Researcher: The target is SirA, the sporulation inhibitor of replication protein from Bacillaceae.

Target sequence: MYEYSIYRIREEIANHYYHKSDILYRFLKEYESNKELLYLHGQFLYITNKFTQKIIELYLNKFLSKKISYKIEQSKIKIFNEKKSITLHINKNCINFRCESLHDAEELLFPVLRKFDPLLFVIGKKHINYGWISPITRLSNEQGNLVLYSSR

Starting minibinder: MTPEARAAVIVIEYKVEKGIPGRLSKEELEEGIKELEEILKEDGYKSERIKDLLKSYKEELKRV

Predicted structure:
């Protein structure tokens, strides 16, 4: 099981840092490790937009594939099919989720999230894995095994 | 570059590009406040987000 956090990045910030994702990653890891620092929390609020759980629920209802089901229990959402499942926890500042692999997240979750907001940035919790949920342009990821986008 | 983007660059890259994790010193906070005030002035004091960011710096400075 791997754990991830998803952050919603303001367009002005994403435009500047899309190709500098290592810098954005290091900032967010610093924030996660030092939540008691007021200026760092202020910086975090400056670069991000909030999540609204009811809006995420609307997108799941409207855009989730018919072969995929979900159940909502307060701030917890389970998304699943016959073989795979993902559990999300939503708060105003981030979405946390667990999966066996990001390929499961790509199958069950990421297409709906891209419709909600293409400027989502995904960070692994206990391992170095991070990147954008969407490509910046018509450029496709031709690498095959990559689920997240981090371009140079 | 918009005032919003300039403020983000000053804040994020000042800390991350220098490779110094952790707290800003009193002097670093004071320099950050000065830079943010100049950006806010150039913005015409319109950005609530830059105002909130500046407030966060000033509050942290009281703790140093």

Modeller: All structures, and all verdicts on whether a change helps, harms or leaves binding alone, are computed rather than measured.

Researcher: What does Glu4Ala do in the binder's first helix?

Modeller: It ties with the starting design, which remains the incumbent. Alanine keeps the backbone hydrogen bond to target Tyr46 but gives up the side-chain bond to it and the salt bridge with target Arg10. Those glutamate interactions therefore seem dispensable.

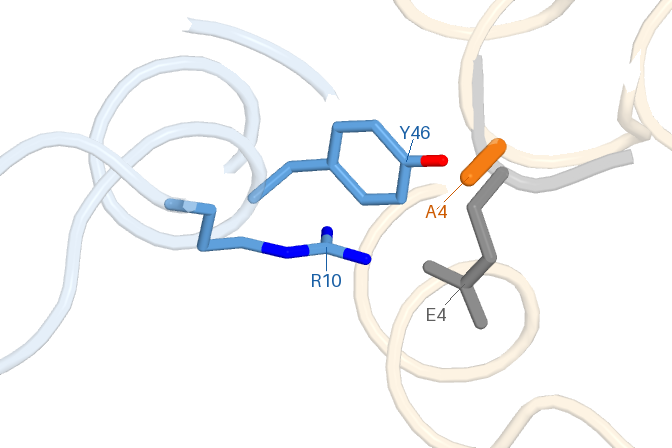
Glu4Ala beside target Arg10 and Tyr46, with the old side chain gray, the new one orange and target residues blue. Here and below, any dashes link polar atoms that lie close in one sampled model; the text goes by what most predictions agree on, which may be fewer bonds.

Researcher: And Arg49Thr, in the third helix?

Modeller: That is inferior by the score. Despite the like charge, arginine lies against target Arg10 as well as Tyr46, and hydrogen-bonds to target Asn49 and the backbones of Leu45 and Thr48. The variant cannot be placed reliably, perhaps because threonine is too short to reach that network.

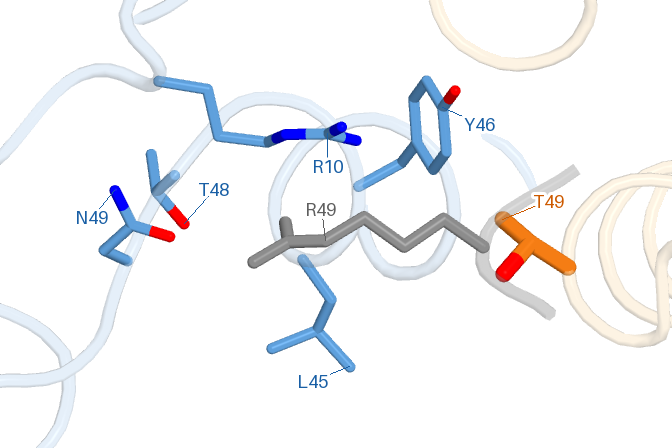
Arg49Thr with target Arg10, Leu45, Tyr46, Thr48 and Asn49.

Researcher: What about Leu53Met with Glu60Ala, along the same helix?

Modeller: By the score, the pair is inferior. Binder Leu53 rests against target Gln43 and Tyr46, while binder Glu60 touches target Tyr39 and hydrogen-bonds to the Leu38 backbone. The variant's position is uncertain, and either change could be responsible.

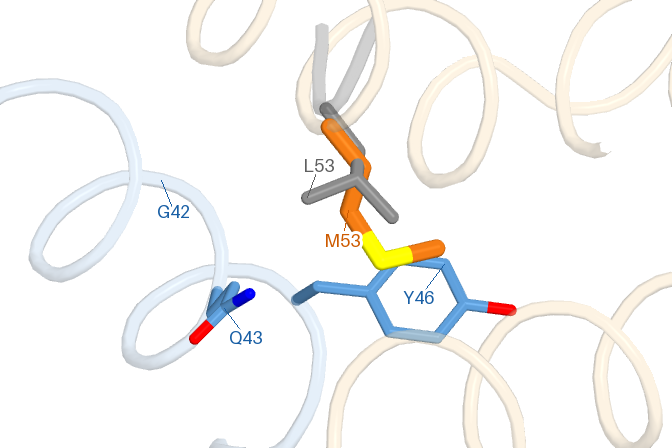
Leu53Met overlaid on the earlier design's pose, with target Gly42, Gln43 and Tyr46.

Researcher: How do the charge reversals Glu13Lys and Glu60Lys fare together?

Modeller: They are far inferior, with no dependable binding arrangement predicted. In the first helix, binder Glu13 hydrogen-bonds to target Tyr17 and pairs with target Lys20. A lysine there might be repelled, though its effect cannot be separated from that of Glu60Lys.

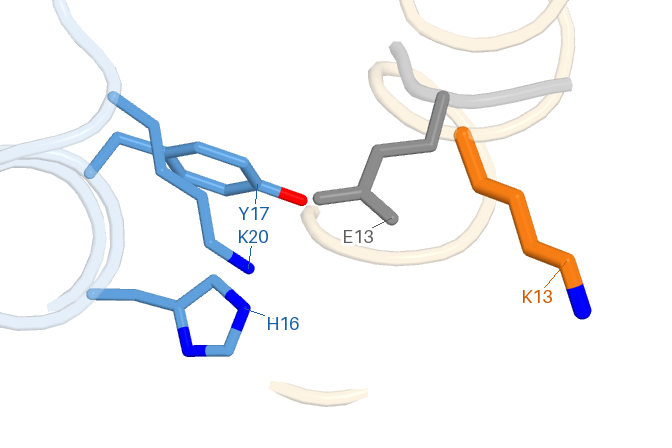
Glu13Lys near target His16, Tyr17 and Lys20.

Researcher: Suppose the binder takes Tyr57Lys and Glu60Val?

Modeller: This variant is far inferior by the score. Binder Tyr57, in the third helix, meets target Tyr39 and hydrogen-bonds to target Gln43. Removing its ring along with the glutamate plausibly undermines that patch, but the new contacts cannot be predicted with confidence.

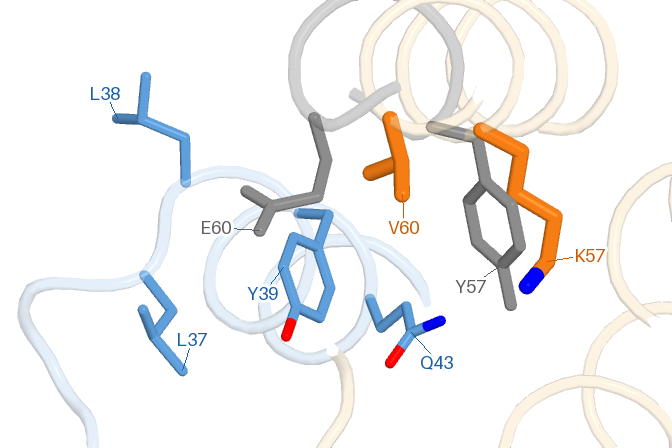
Tyr57Lys and Glu60Val with target Leu37, Leu38, Tyr39 and Gln43.

Researcher: What comes of Ala8Thr with Val9Ile in the first helix?

Modeller: An inferior variant, with no trustworthy placement. Binder Ala8 only grazes target Ile13, Tyr17 and Tyr46, and binder Val9 leans on target His16. Both replacements add bulk, but those contacts don't explain the decline.

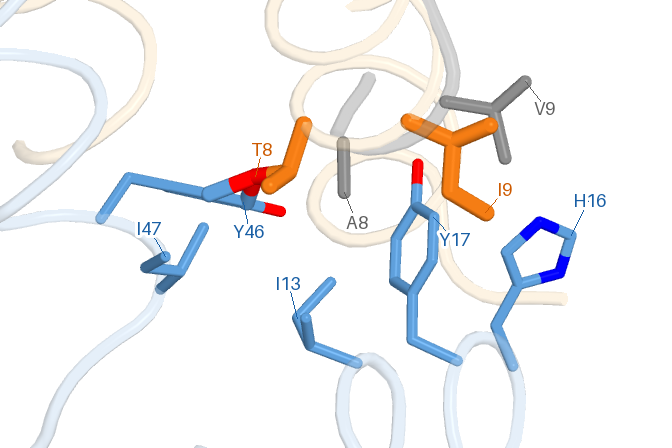
Ala8Thr and Val9Ile among target Ile13, His16, Tyr17, Tyr46 and Ile47.

Researcher: And Lys15Tyr, further along that helix?

Modeller: It comes out about level, so the incumbent stays. Lysine's salt bridge with target Glu30 and hydrogen bond to target Tyr39 give way to ring packing against target Phe27 and Leu40. Meanwhile, binder Val16 loses its packing on target Arg26 and Phe27. Gains and losses may cancel.

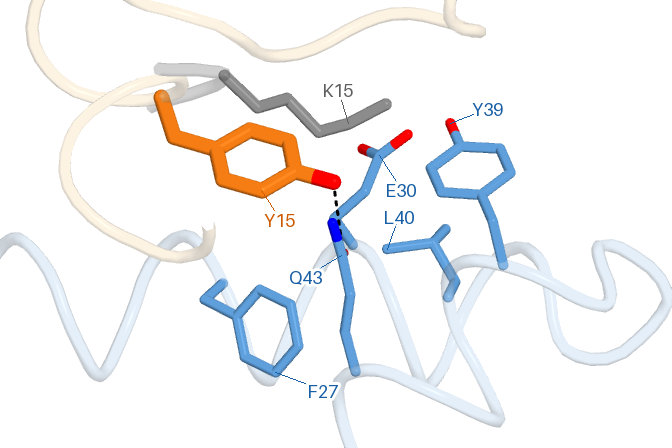
Lys15Tyr with target Phe27, Glu30, Tyr39 and Leu40.

Researcher: How about Glu4Ser with Val16Phe, both in the first helix?

Modeller: The pair is superior by the score and becomes the incumbent. Serine replaces the salt bridge with hydrogen bonds to target Arg10 and Glu12, and still bonds to target Tyr46. Valine touched target Ile23, Arg26 and Phe27; phenylalanine covers Arg26, Phe27 and Glu30, adding a backbone hydrogen bond to Arg26. Salt bridges also form from binder Glu17 to target Lys20 and binder Arg23 to target Glu36. The broad ring may cover this target helix better, but neither change is isolated.

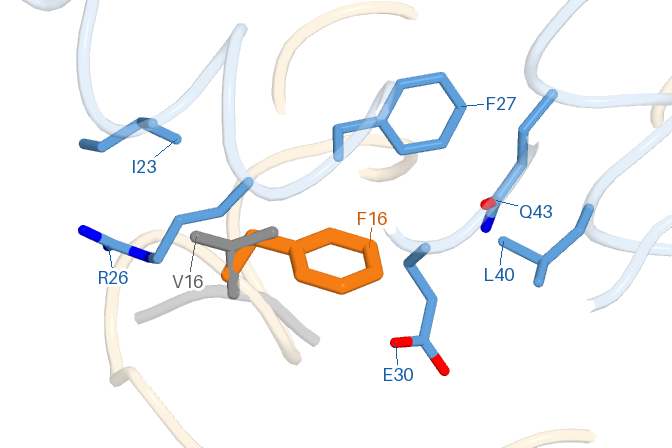
Val16Phe beside target Ile23, Arg26, Phe27 and Glu30.

Researcher: On that background, what does Glu60Phe do?

Modeller: It proves inferior. The ring contacts target Leu37, Leu38 and Tyr39 but cannot make glutamate's hydrogen bond to the Leu38 backbone. Binder Phe16 also loses its backbone bond to target Arg26. The added hydrophobic contact apparently fails to compensate.

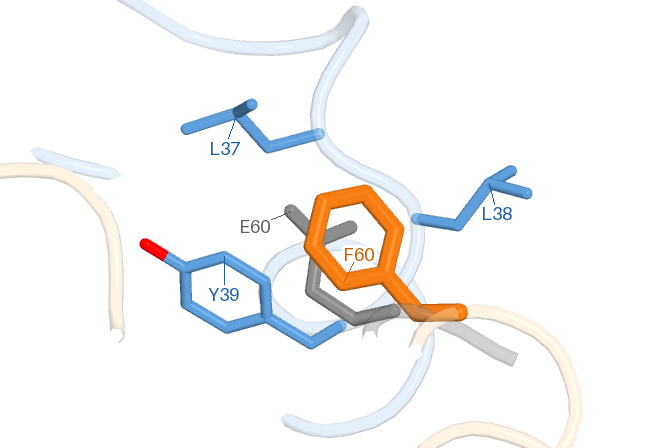
Glu60Phe with target Leu37, Leu38 and Tyr39.

Researcher: What about Ala7Leu in the first helix, with Arg23Val in the following loop?

Modeller: The score marks this variant inferior. Leucine meets target Tyr46, as alanine already does. Valine forfeits arginine's salt bridge with target Glu36 and only skims target Leu37, where arginine packed. That loss could matter, though leucine may contribute too.

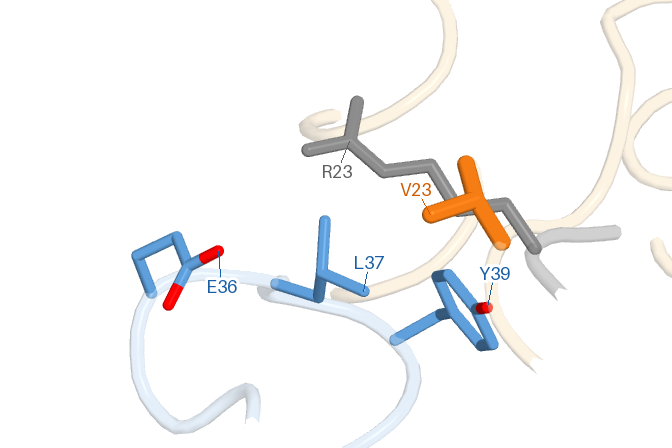
Arg23Val near target Glu36, Leu37 and Tyr39.

Researcher: And Arg49Gln combined with Glu60Ala?

Modeller: Far inferior by the score, and no reliable complex emerges. Both original side chains hydrogen-bond to the target's backbone, from opposite ends of the binder's third helix. Shortening them together may loosen that helix's hold.

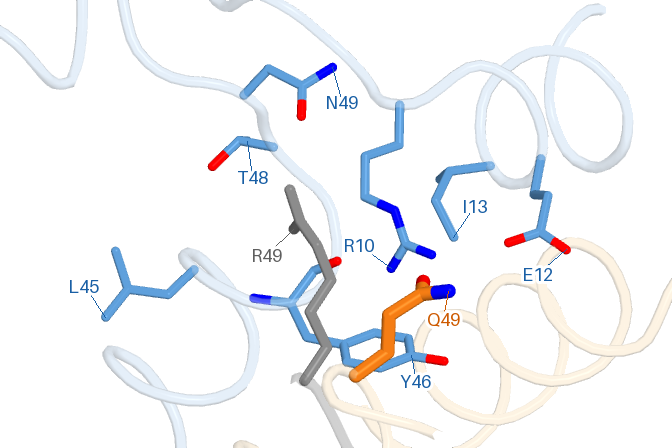
Arg49Gln superimposed on the earlier design's pose, with target Arg10, Leu45, Tyr46, Thr48 and Asn49.

Researcher: Where does Leu53Phe with Glu60Met stand?

Modeller: It is far inferior to the incumbent. Binder Leu53 fits against target Gly42, Gln43 and Tyr46, where a ring might be crowded, and methionine is a poor substitute for glutamate as a hydrogen-bond acceptor. With the variant's placement unresolved, both explanations remain tentative.

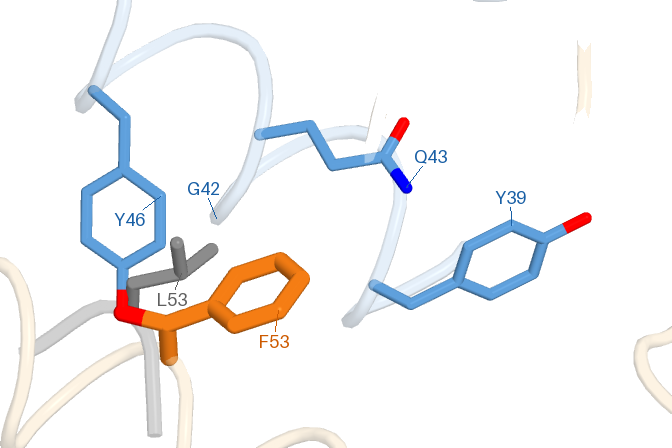
Leu53Phe with target Tyr39, Gly42, Gln43 and Tyr46.

Researcher: What happens with Ala8Val in the first helix and Ile50Leu in the third?

Modeller: This variant is superior by the score, so both changes carry forward. The local contacts don't explain it: valine has no persistent target contact where alanine had marginal ones, and leucine only brushes target Tyr46, against which isoleucine packed. Elsewhere, binder Gly22 gains backbone hydrogen bonds to target Glu30 and Tyr39, while binder Glu17 loses contacts, suggesting a shift in seating.

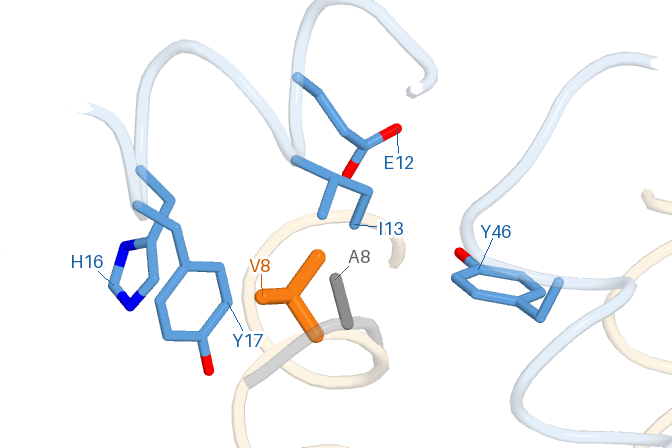
Ala8Val near target Ile13, His16, Tyr17 and Tyr46.

Researcher: How do Lys15Val and Glu60Met compare with that incumbent?

Modeller: Together they are far inferior, leaving the binding geometry uncertain. Binder Lys15 now scarcely reaches target Gln43, whereas binder Glu60 still bonds to the backbone of target Leu38. Losing that bond may hurt, as may valine's weak preference for helices.

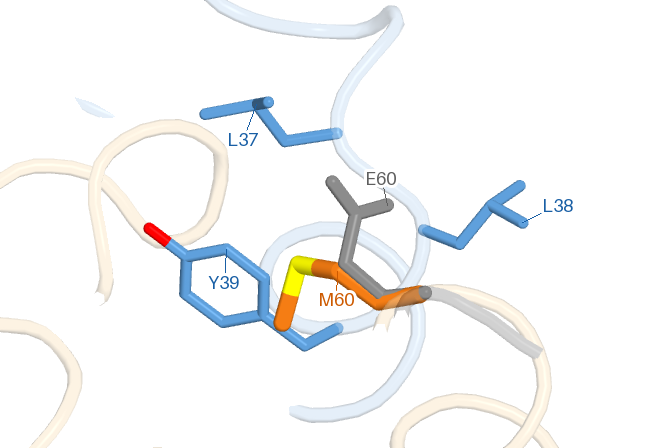
Glu60Met laid over the earlier design's pose, with target Leu37, Leu38 and Tyr39.

Researcher: And Glu59Tyr alone, in the third helix?

Modeller: By the score it is far inferior. Glutamate hardly meets target Leu38, while tyrosine packs against it. The contacts don't account for the drop, a reminder that extra contact need not improve predicted binding.

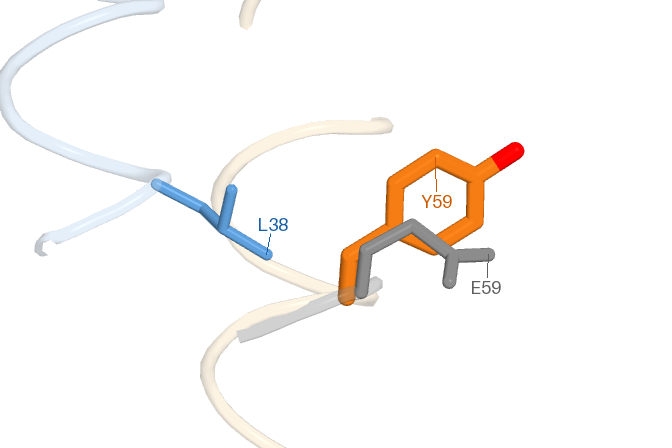
Glu59Tyr beside target Leu38.

Researcher: What does Glu13Met do?

Modeller: It is far superior by the score and becomes the incumbent. Glutamate's hydrogen bond to target His16 and salt bridge with target Lys20 are exchanged for packing against target Tyr17, Ile23, Phe27 and Ile47. A flexible, nonpolar chain probably suits this hydrophobic cluster, where burying a charge would be costly. Binder Glu17 also gains contacts with target Ile23 and Arg26, although binder Gly22 loses its backbone bonds to the target.

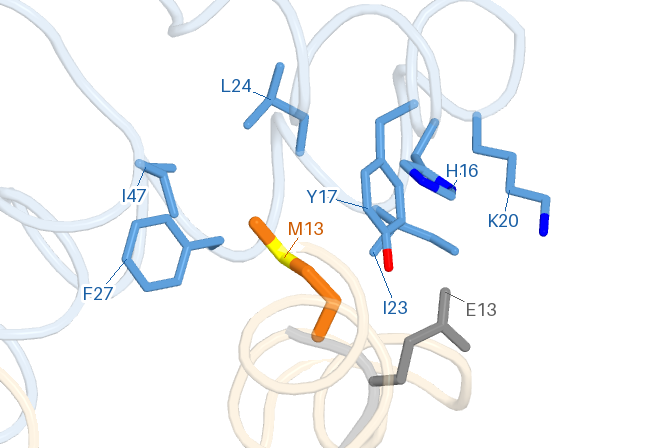
Glu13Met among target His16, Tyr17, Lys20, Ile23, Phe27 and Ile47.

Researcher: What about Phe16Tyr, with Gly19Gln in the adjoining loop?

Modeller: The result is essentially even, and neither is kept. Tyrosine preserves phenylalanine's contacts and adds a hydrogen bond to target Glu30. Glutamine settles against target Arg26, which glycine only grazed, but binder Glu17 loses its backbone bond to that arginine and binder Ile20 its packing there. These exchanges may balance.

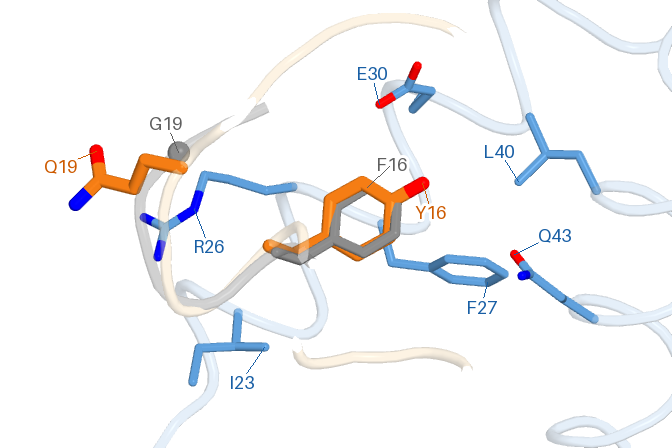
Phe16Tyr and Gly19Gln with target Arg26, Phe27 and Glu30.

Researcher: And Gly19Gln paired with Arg49Thr?

Modeller: That combination is far inferior by the score. Glutamine again meets target Arg26. Threonine retains packing on target Tyr46 but loses contact with target Arg10 and all of arginine's hydrogen bonds. Since Arg49Thr alone is inferior on the starting design, it is the likelier cause.

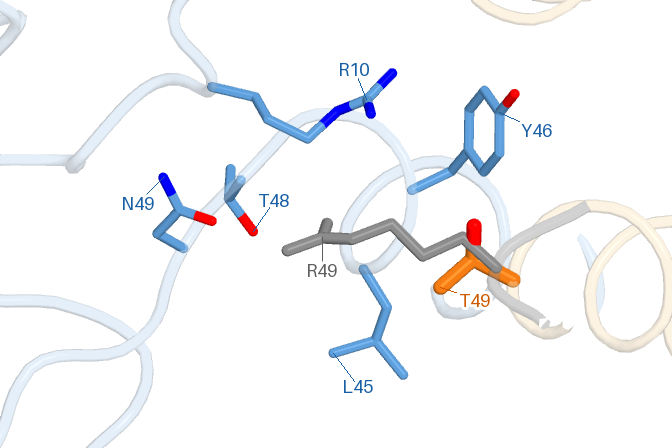
Arg49Thr beside target Arg10, Leu45, Tyr46, Thr48 and Asn49.

Researcher: Which design is best overall?

Modeller: The one carrying Glu4Ser, Ala8Val, Glu13Met, Val16Phe and Ile50Leu. It is far superior to the start by the score, and its interface is predicted with confidence.

Final sequence: MTPSARAVVIVIMYKFEKGIPGRLSKEELEEGIKELEEILKEDGYKSERLKDLLKSYKEELKRV

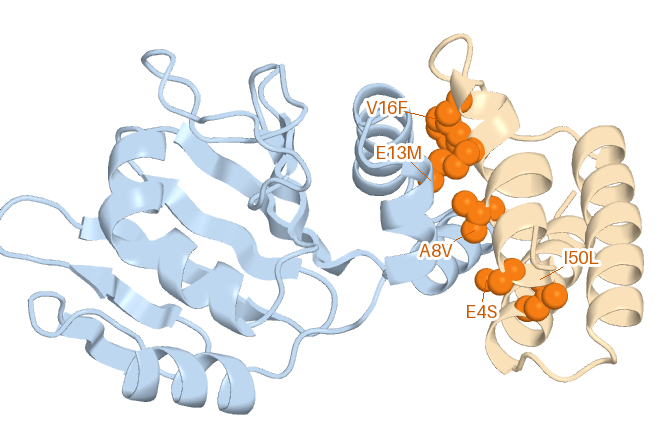
The final complex, with the target pale blue, the binder pale orange and side chains that differ from the start as orange spheres.

Researcher: So what does SirA want from a binder?

Modeller: The predictions favor a nonpolar face on the first helix. The clearest evidence is for methionine at binder position 13, reaching target Tyr17, Ile23, Phe27 and Ile47. Binder Val8 and Ile12 extend that packing in the final complex, and an aromatic ring at 16, phenylalanine or tyrosine, covers target Arg26, Phe27 and Glu30. Binder position 4 can be small, with serine supplying hydrogen bonds.

On the third helix, they favor Arg49 and Glu60 for bonding to the target's backbone, with Leu53 against target Tyr46 and Tyr57 against target Tyr39, though those last two are only changed in pairs. They argue against shortening binder Arg49, putting tyrosine at 59 or replacing Glu60. Every variant lacking that glutamate is inferior, although only Glu60Phe tests its loss alone.